# Mutating a minibinder against a bacterial DUF5615 family PIN-like protein

Target, a DUF5615 family PIN-like protein or one domain of it: MKLLLDENLSFRLAKSLQTDYPGSCHVKDVNLLETDDMLVWQWAQRNGFSILTQDADFEQLARLRGQPPKVIHL

Starting minibinder, 89 residues: QNFKFTGNPEEDREIRDAFMLFEIGRKLALALRRILREEPSAEARANFRAALRVMRRYSGVIRAFAERTGHREVLRTYRRYARQYRALQ

In silico complex, binder last:
């Protein structure tokens, strides 16, 4: 499982998660800073990421779309 | 959340990160346990075990910080996190 951390989470956390979830990164690492949540969601789907977020907007997208990516709301 | 720390910015950042990483591991473990109940798979089991490793690793960091600093709030957090980890094993 690969985790994509949203911009509200520290970049350091993505680095720390690499040990147990290889391939995990922050939206900064993939040039998705200041990107519309729908586009981030679609990018995560295409690239096989699960989204790790503190933002209810991604959870709402998961409800409406009902498909991968998984959204882990903190 | 509003834990009182050492006042050293680097140490305080380290302990805040450890709290967040434990919570990330816990949320992942809970989500994957639900998946395992409905659709068991080797991949989901491996991801669940990885979540438990995250919880254990950062529970250890929190414990070491509490022992080193004598910070009672951090020790209380460690004890709560240790219980949550045991409940998932």
């Amino acid at each position: 499982m690969k985790l994509l951390l949203d911009e509200n989470l520290s970049f350091r956390l993505a680095k720390s998660l690499q040990t147990d979830y290889p391939g995990s990164c922050h939206v900064k690492d993939v040039n998705l800073l200041e990107t519309d949540d729908m586009l981030v969601w679609q990018w995560a789907q295409r690239n096989g990421f699960s989204i790790l977020t503190q933002d209810a907007d991604f959870e709402q997208l998961a409800r409406l779309r009902g498909q991968p990516p998984k959204v882990i709301h903190l | 959340q509003n834990f009182k720390f050492t006042g050293n910015p680097e140490e305080d950042r380290e302990i805040r990160d450890a709290f967040m990483l434990f919570e990330i591991g816990r949320k992942l473990a809970l989500a994957l346990r639900r998946i395992l109940r409905e659709e068991p798979s080797a991949e989901a089991r491996a991801n669940f075990r990885a979540a438990l490793r995250v919880m254990r690793r950062y529970s250890g960091v929190i414990r070491a910080f509490a022992e080193r600093t004598g910070h009672r709030e951090v020790l209380r957090t460690y004890r709560r996190y240790a219980r949550q980890y045991r409940a998932l094993q």

The site combined a helical stretch of the target, from Arg12 to Asp20, with neighboring Tyr21 and a hydrophobic surface that included Leu3, Leu52, Ile72 and Leu74. The binder laid helix 1 across this surface and helix 2 beside target Asp20 and Tyr21. Nothing was measured experimentally, and every structure and effect described here is a computed prediction. Each variant was compared with its parent, the best design up to that point.

## The hydrophobic center and its rim

The first mutation, L28W, replaced a helix 1 leucine that rested against target Leu3, Tyr21 and Ile72. It was computed to be unfavorable. The binder no longer had a reliable placement, perhaps because the indole was too large for the space among these residues.

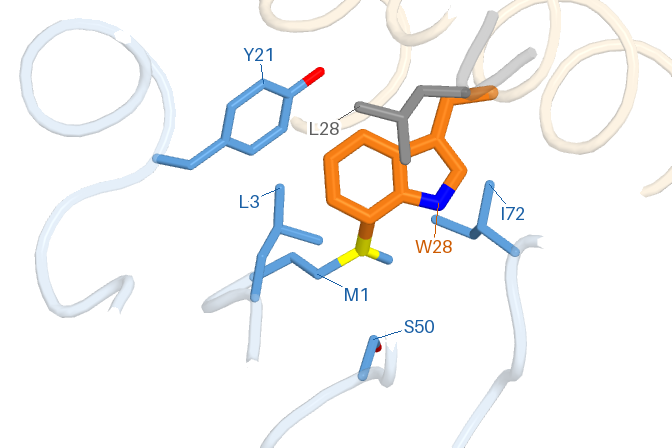
L28W near target Met1, Leu3, Tyr21 and Ile72, with the old side chain gray, the new one orange and target residues blue. Only one of the repeated predictions is pictured each time, with dashes for its possible hydrogen bonds; the text counts only contacts that most of the models share.

On helix 2, R53H removed an arginine that formed a salt bridge with target Asp20. Predicted affinity fell. Histidine only grazed Asp20, probably because a shorter, mostly neutral side chain could not maintain the ion pair.

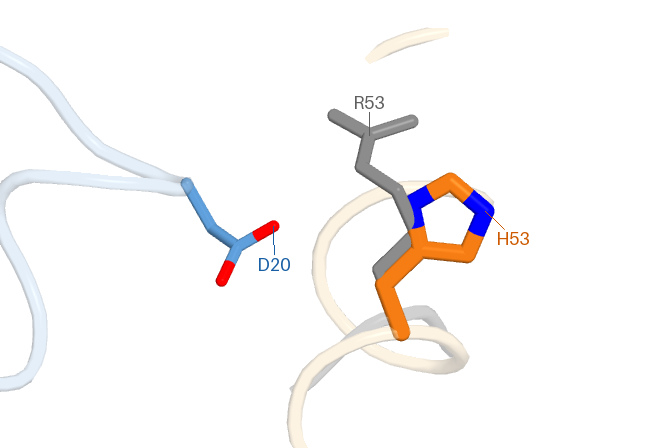
R53H beside target Asp20.

I24V trimmed the helix 1 isoleucine that lay against target Leu17, Leu52 and Leu74. The predicted effect was negative. Valine reached the same leucines, so the change in partners explained nothing, although one carbon fewer may have meant looser packing.

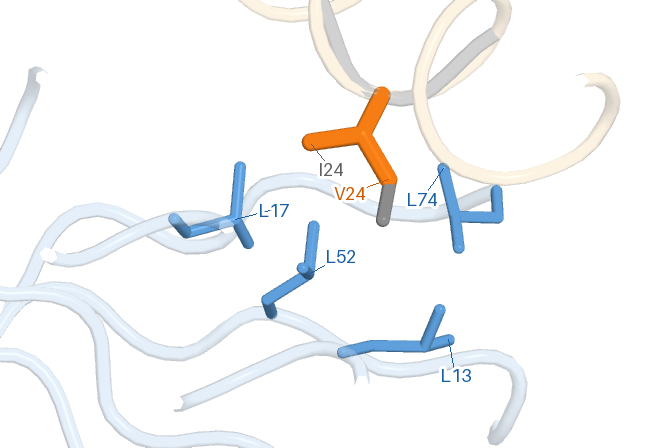
I24V among target Leu13, Leu17, Leu52 and Leu74.

L28Y put a phenol in place of the leucine facing target Leu3, Tyr21 and Ile72. It was predicted to diminish binding greatly, and the binding mode became uncertain. Like tryptophan, tyrosine may have been too broad and rigid.

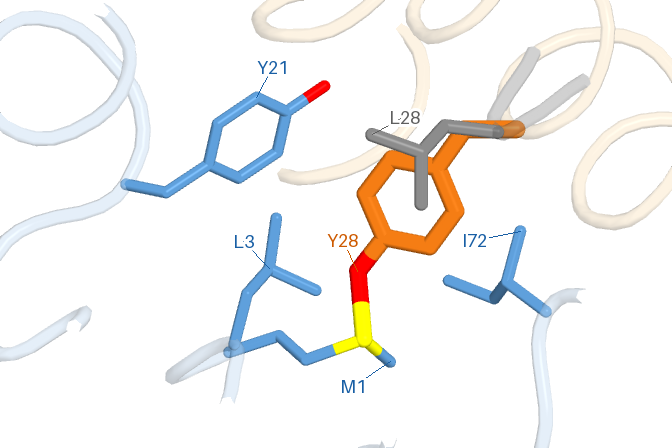
L28Y with target Met1, Leu3, Tyr21 and Ile72.

L28G removed that same side chain altogether. Predicted affinity fell steeply, again without a dependable arrangement of the complex. Glycine would leave a cavity and weaken the helix, so the position appeared to need filling, but to about leucine's size.

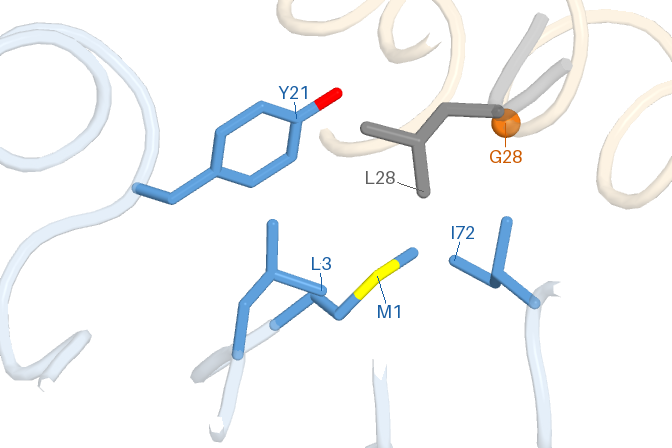
L28G facing target Met1, Leu3, Tyr21 and Ile72.

## Helix 2 and the target's helical stretch

A51F enlarged a binder alanine whose backbone hydrogen-bonded to target Tyr21. The mutation was computed to be strongly unfavorable. No clear docking emerged, which suggested that such a close backbone approach left little room for a ring.

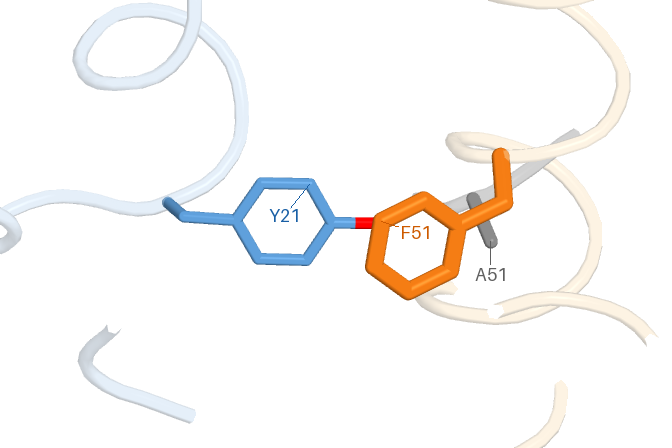
A51F next to target Tyr21.

Its neighbor, binder Ala50, sat against target Asp20 and Tyr21 and was changed by A50I. The predicted effect was negative, and the binder's position became doubtful. A β-branched side chain may have crowded this contact or suited the helix less well.

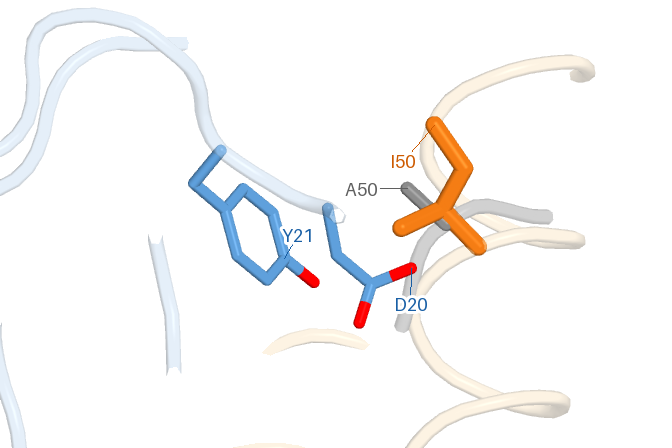
A50I against target Asp20 and Tyr21.

L21W + R57F introduced aromatic rings on both helices. Binder Leu21 had contacted target Leu13, Ser16 and Leu17, while Arg57 had paired with target Asp20. The combination was predicted to diminish binding and gave no trustworthy complex. Crowding by tryptophan was plausible, but the two mutations were not separated.

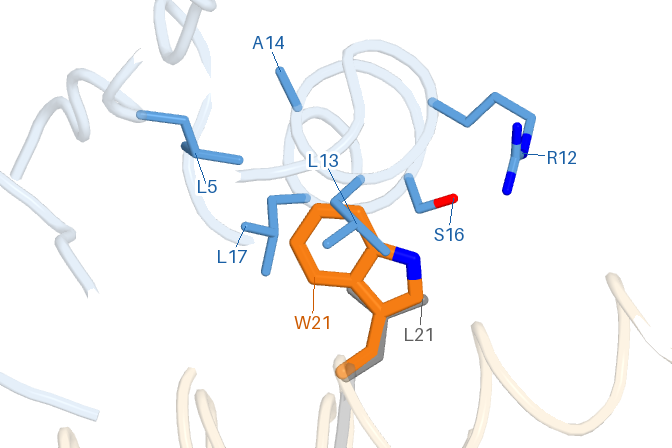
L21W near target Arg12, Leu13, Ser16 and Leu17, with the variant laid onto the earlier design's pose.

N47Q lengthened a binder asparagine that hydrogen-bonded to the backbone of target Met1 and, through its own backbone, to target Tyr21. Predicted affinity fell, and the docking was unresolved. The extra methylene may have carried the polar group past its partner.

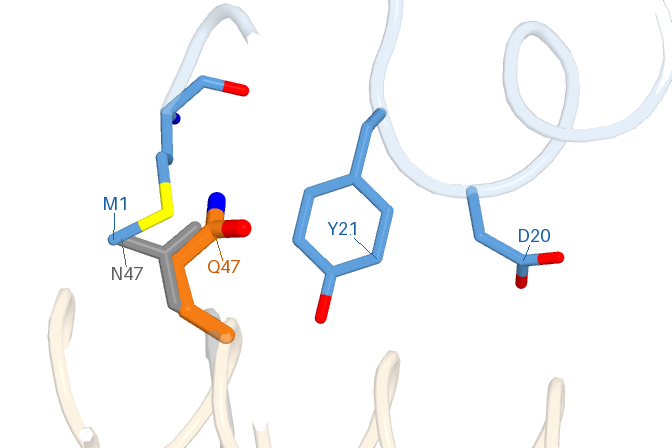
N47Q near target Met1, Asp20 and Tyr21.

In D17E + A51R, the binder's aspartate had formed a salt bridge with target Arg12 and touched Leu13, and its alanine had made the backbone bond to target Tyr21. The pair was computed to be unfavorable, with no convincing placement. Glutamate preserved the charge, so bulk at position 51 was a reasonable suspect, though either mutation could have contributed.

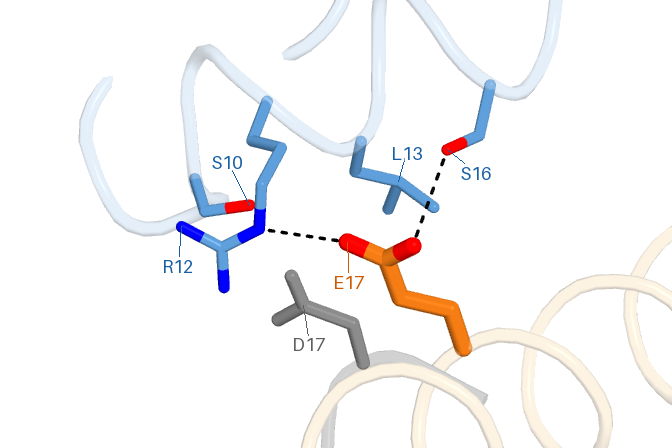
D17E with target Ser10, Arg12, Leu13 and Ser16.

L28Y + A51L altered both the leucine facing target Leu3, Tyr21 and Ile72 and the alanine bonded to that tyrosine. The predicted effect was strongly negative, and the binder was not reliably located. L28Y alone had done likewise, so this showed only that Leu51 offered no rescue.

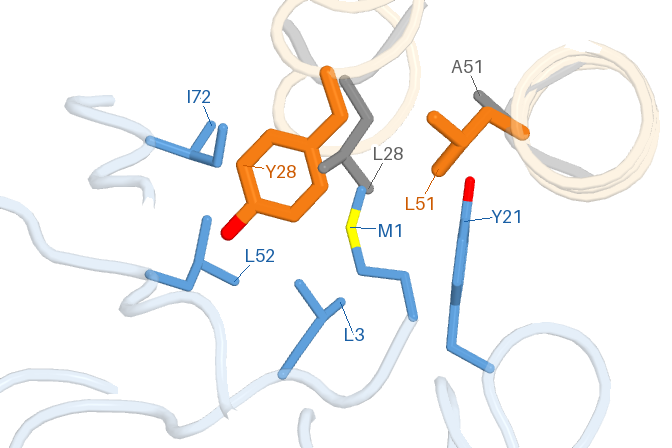
L28Y + A51L near target Met1, Leu3, Tyr21, Leu52 and Ile72, with the variant laid onto the earlier design's pose.

R57K exchanged the binder arginine paired with target Asp20 for another positive residue. Predicted affinity was essentially unchanged. Lysine made no lasting contact with the target, implying that this salt bridge contributed little.

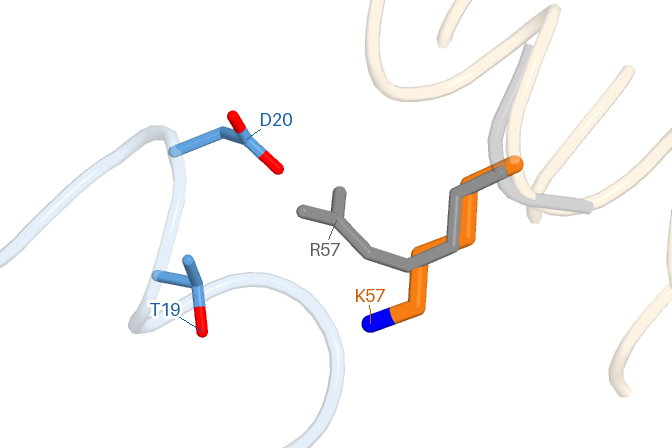
R57K beside target Thr19 and Asp20.

R57D reversed the charge on the same partner of target Asp20. The mutation was computed to be about neutral, even though it put two carboxylates close together. Position 57 probably lay exposed enough for water to screen them, and it proved more tolerant than position 53.

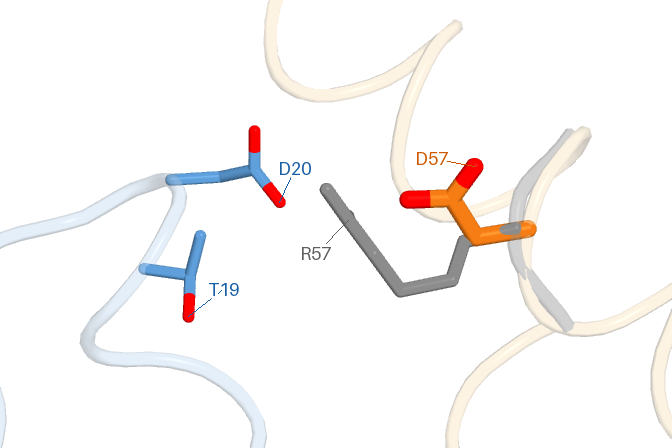
R57D beside target Thr19 and Asp20.

D17Q + A50Y neutralized the binder's partner for target Arg12 and Leu13 and enlarged the alanine against target Asp20 and Tyr21. Predicted affinity held roughly level, and the parent was retained. The binder, however, docked differently. Gln17 had no persistent partner, while Tyr50 contacted target Gln54 and Leu74 and hydrogen-bonded to the Leu74 backbone. New contacts may have offset lost ones, so this was no evidence that tyrosine fitted the original arrangement.

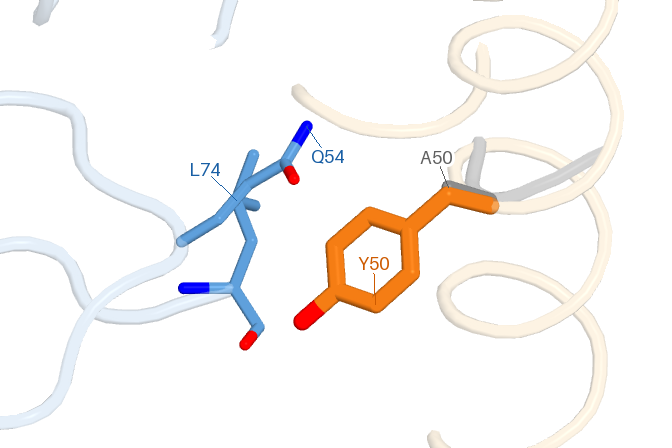
A50Y with target Gln54 and Leu74, with the old binder laid onto the new pose.

Y58M replaced a helix 2 tyrosine that only brushed target Ser16. It was predicted to diminish binding and left the docking in doubt. So slight a contact did not explain the result; the ring may have supported the binder's own fold.

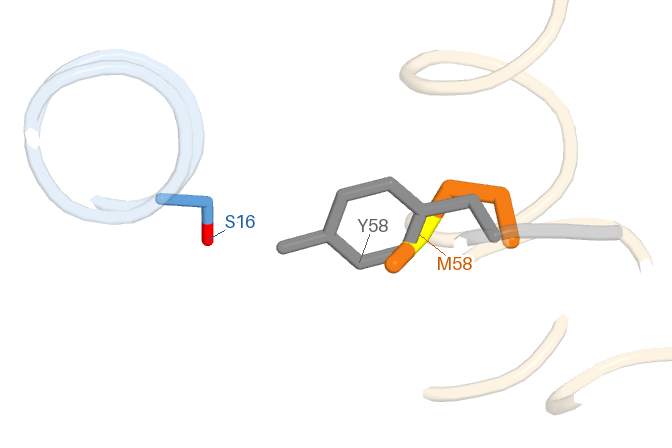
Y58M near target Ser16.

## The flanks of the interface

R13V changed a helix 1 arginine that lay against target Arg12, positive charge beside positive charge. Predicted affinity rose sharply, and this variant became the parent. Valine kept the contact with Arg12, and elsewhere binder Asn47 now leaned on target Met1. The likely benefit was relief of repulsion without loss of packing.

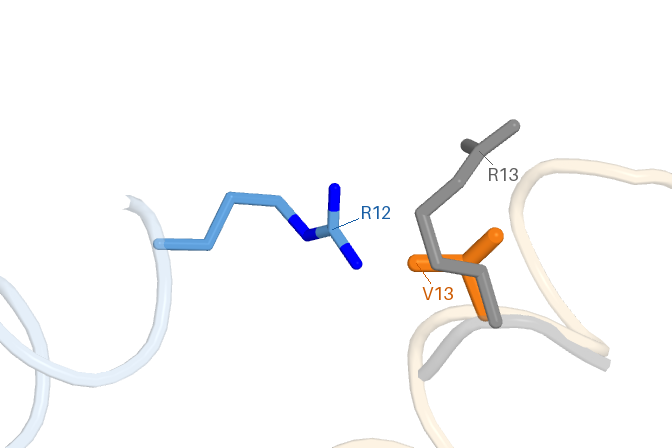
R13V against target Arg12.

On this new parent, E23K + N47D changed a glutamate that skimmed target Leu74 and the asparagine that touched target Met1 and made a backbone bond to Tyr21. The pair was predicted to boost binding, and both mutations were carried forward. Lys23 had no stable target contact. Asp47 kept the asparagine's contacts and also hydrogen-bonded to the Met1 backbone, as Asn47 had in the starting design. A short acceptor may have suited the target's amino terminus, while removing Glu23 may have eased repulsion near its carboxyl terminus, but neither mutation was tested alone.

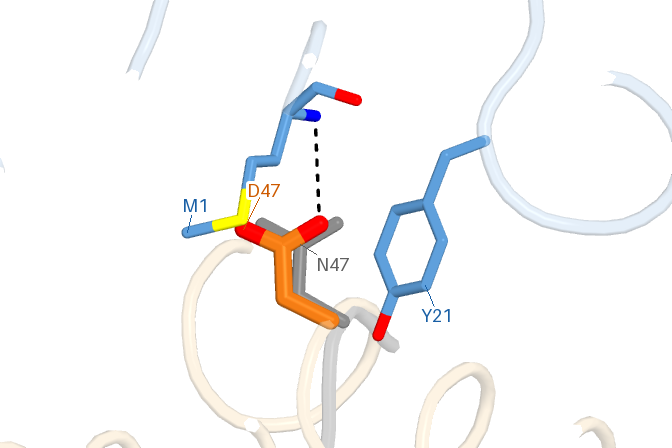
N47D with target Met1 and Tyr21.

A31D placed a carboxylate at a helix 1 position where alanine had no consistent target contact. It was computed to be favorable and was kept. Asp31 touched target Ile72 only lightly, while binder Lys27 gained a contact with that residue. These contacts did not fully explain the gain, though aspartate may have helped orient Lys27, one helical turn away.

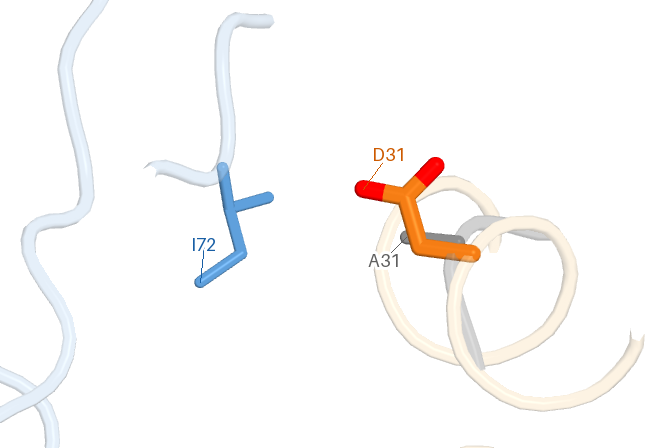
A31D near target Ile72.

## The interface as a whole

The best design carried R13V + E23K + A31D + N47D. Its predicted affinity was far above that of the starting design, and its interface was modelled with confidence.

Final sequence: QNFKFTGNPEEDVEIRDAFMLFKIGRKLALDLRRILREEPSAEARADFRAALRVMRRYSGVIRAFAERTGHREVLRTYRRYARQYRALQ

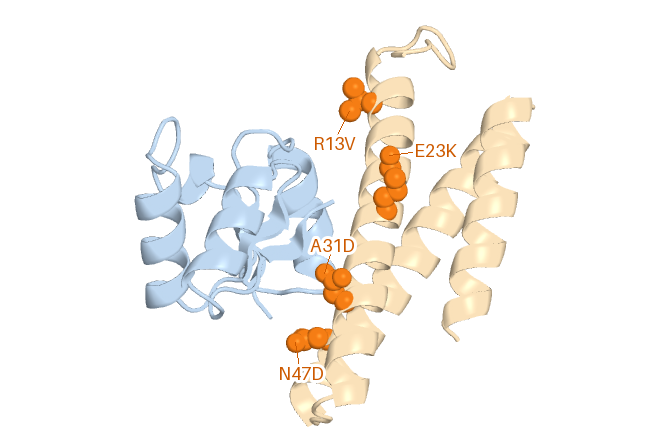
The final complex, with the target pale blue, the binder pale orange and side chains that differ from the start as orange spheres.

The predictions favored a closely fitted aliphatic center on helix 1. Binder Leu28 suited target Leu3, Tyr21 and Ile72 better than glycine or the aromatics tried, and Ile24 suited the target's leucines better than valine. Binder Met20 and Leu21 extended this surface over target Leu13. On helix 2, the predictions favored small residues at positions 50 and 51, a short hydrogen-bond acceptor at 47 beside target Met1, and arginine at 53 to pair with target Asp20. Position 57 accepted either charge.

Beside target Arg12, the predictions favored a small, uncharged side chain at binder position 13, with Asp17 retained as the salt-bridge partner. Aspartate was preferred to alanine at 31, and tyrosine to methionine at 58, although neither made much direct contact. The features to avoid were a positive charge against target Arg12, cavities or large rings in the hydrophobic center, and bulk where helix 2 approached target Tyr21.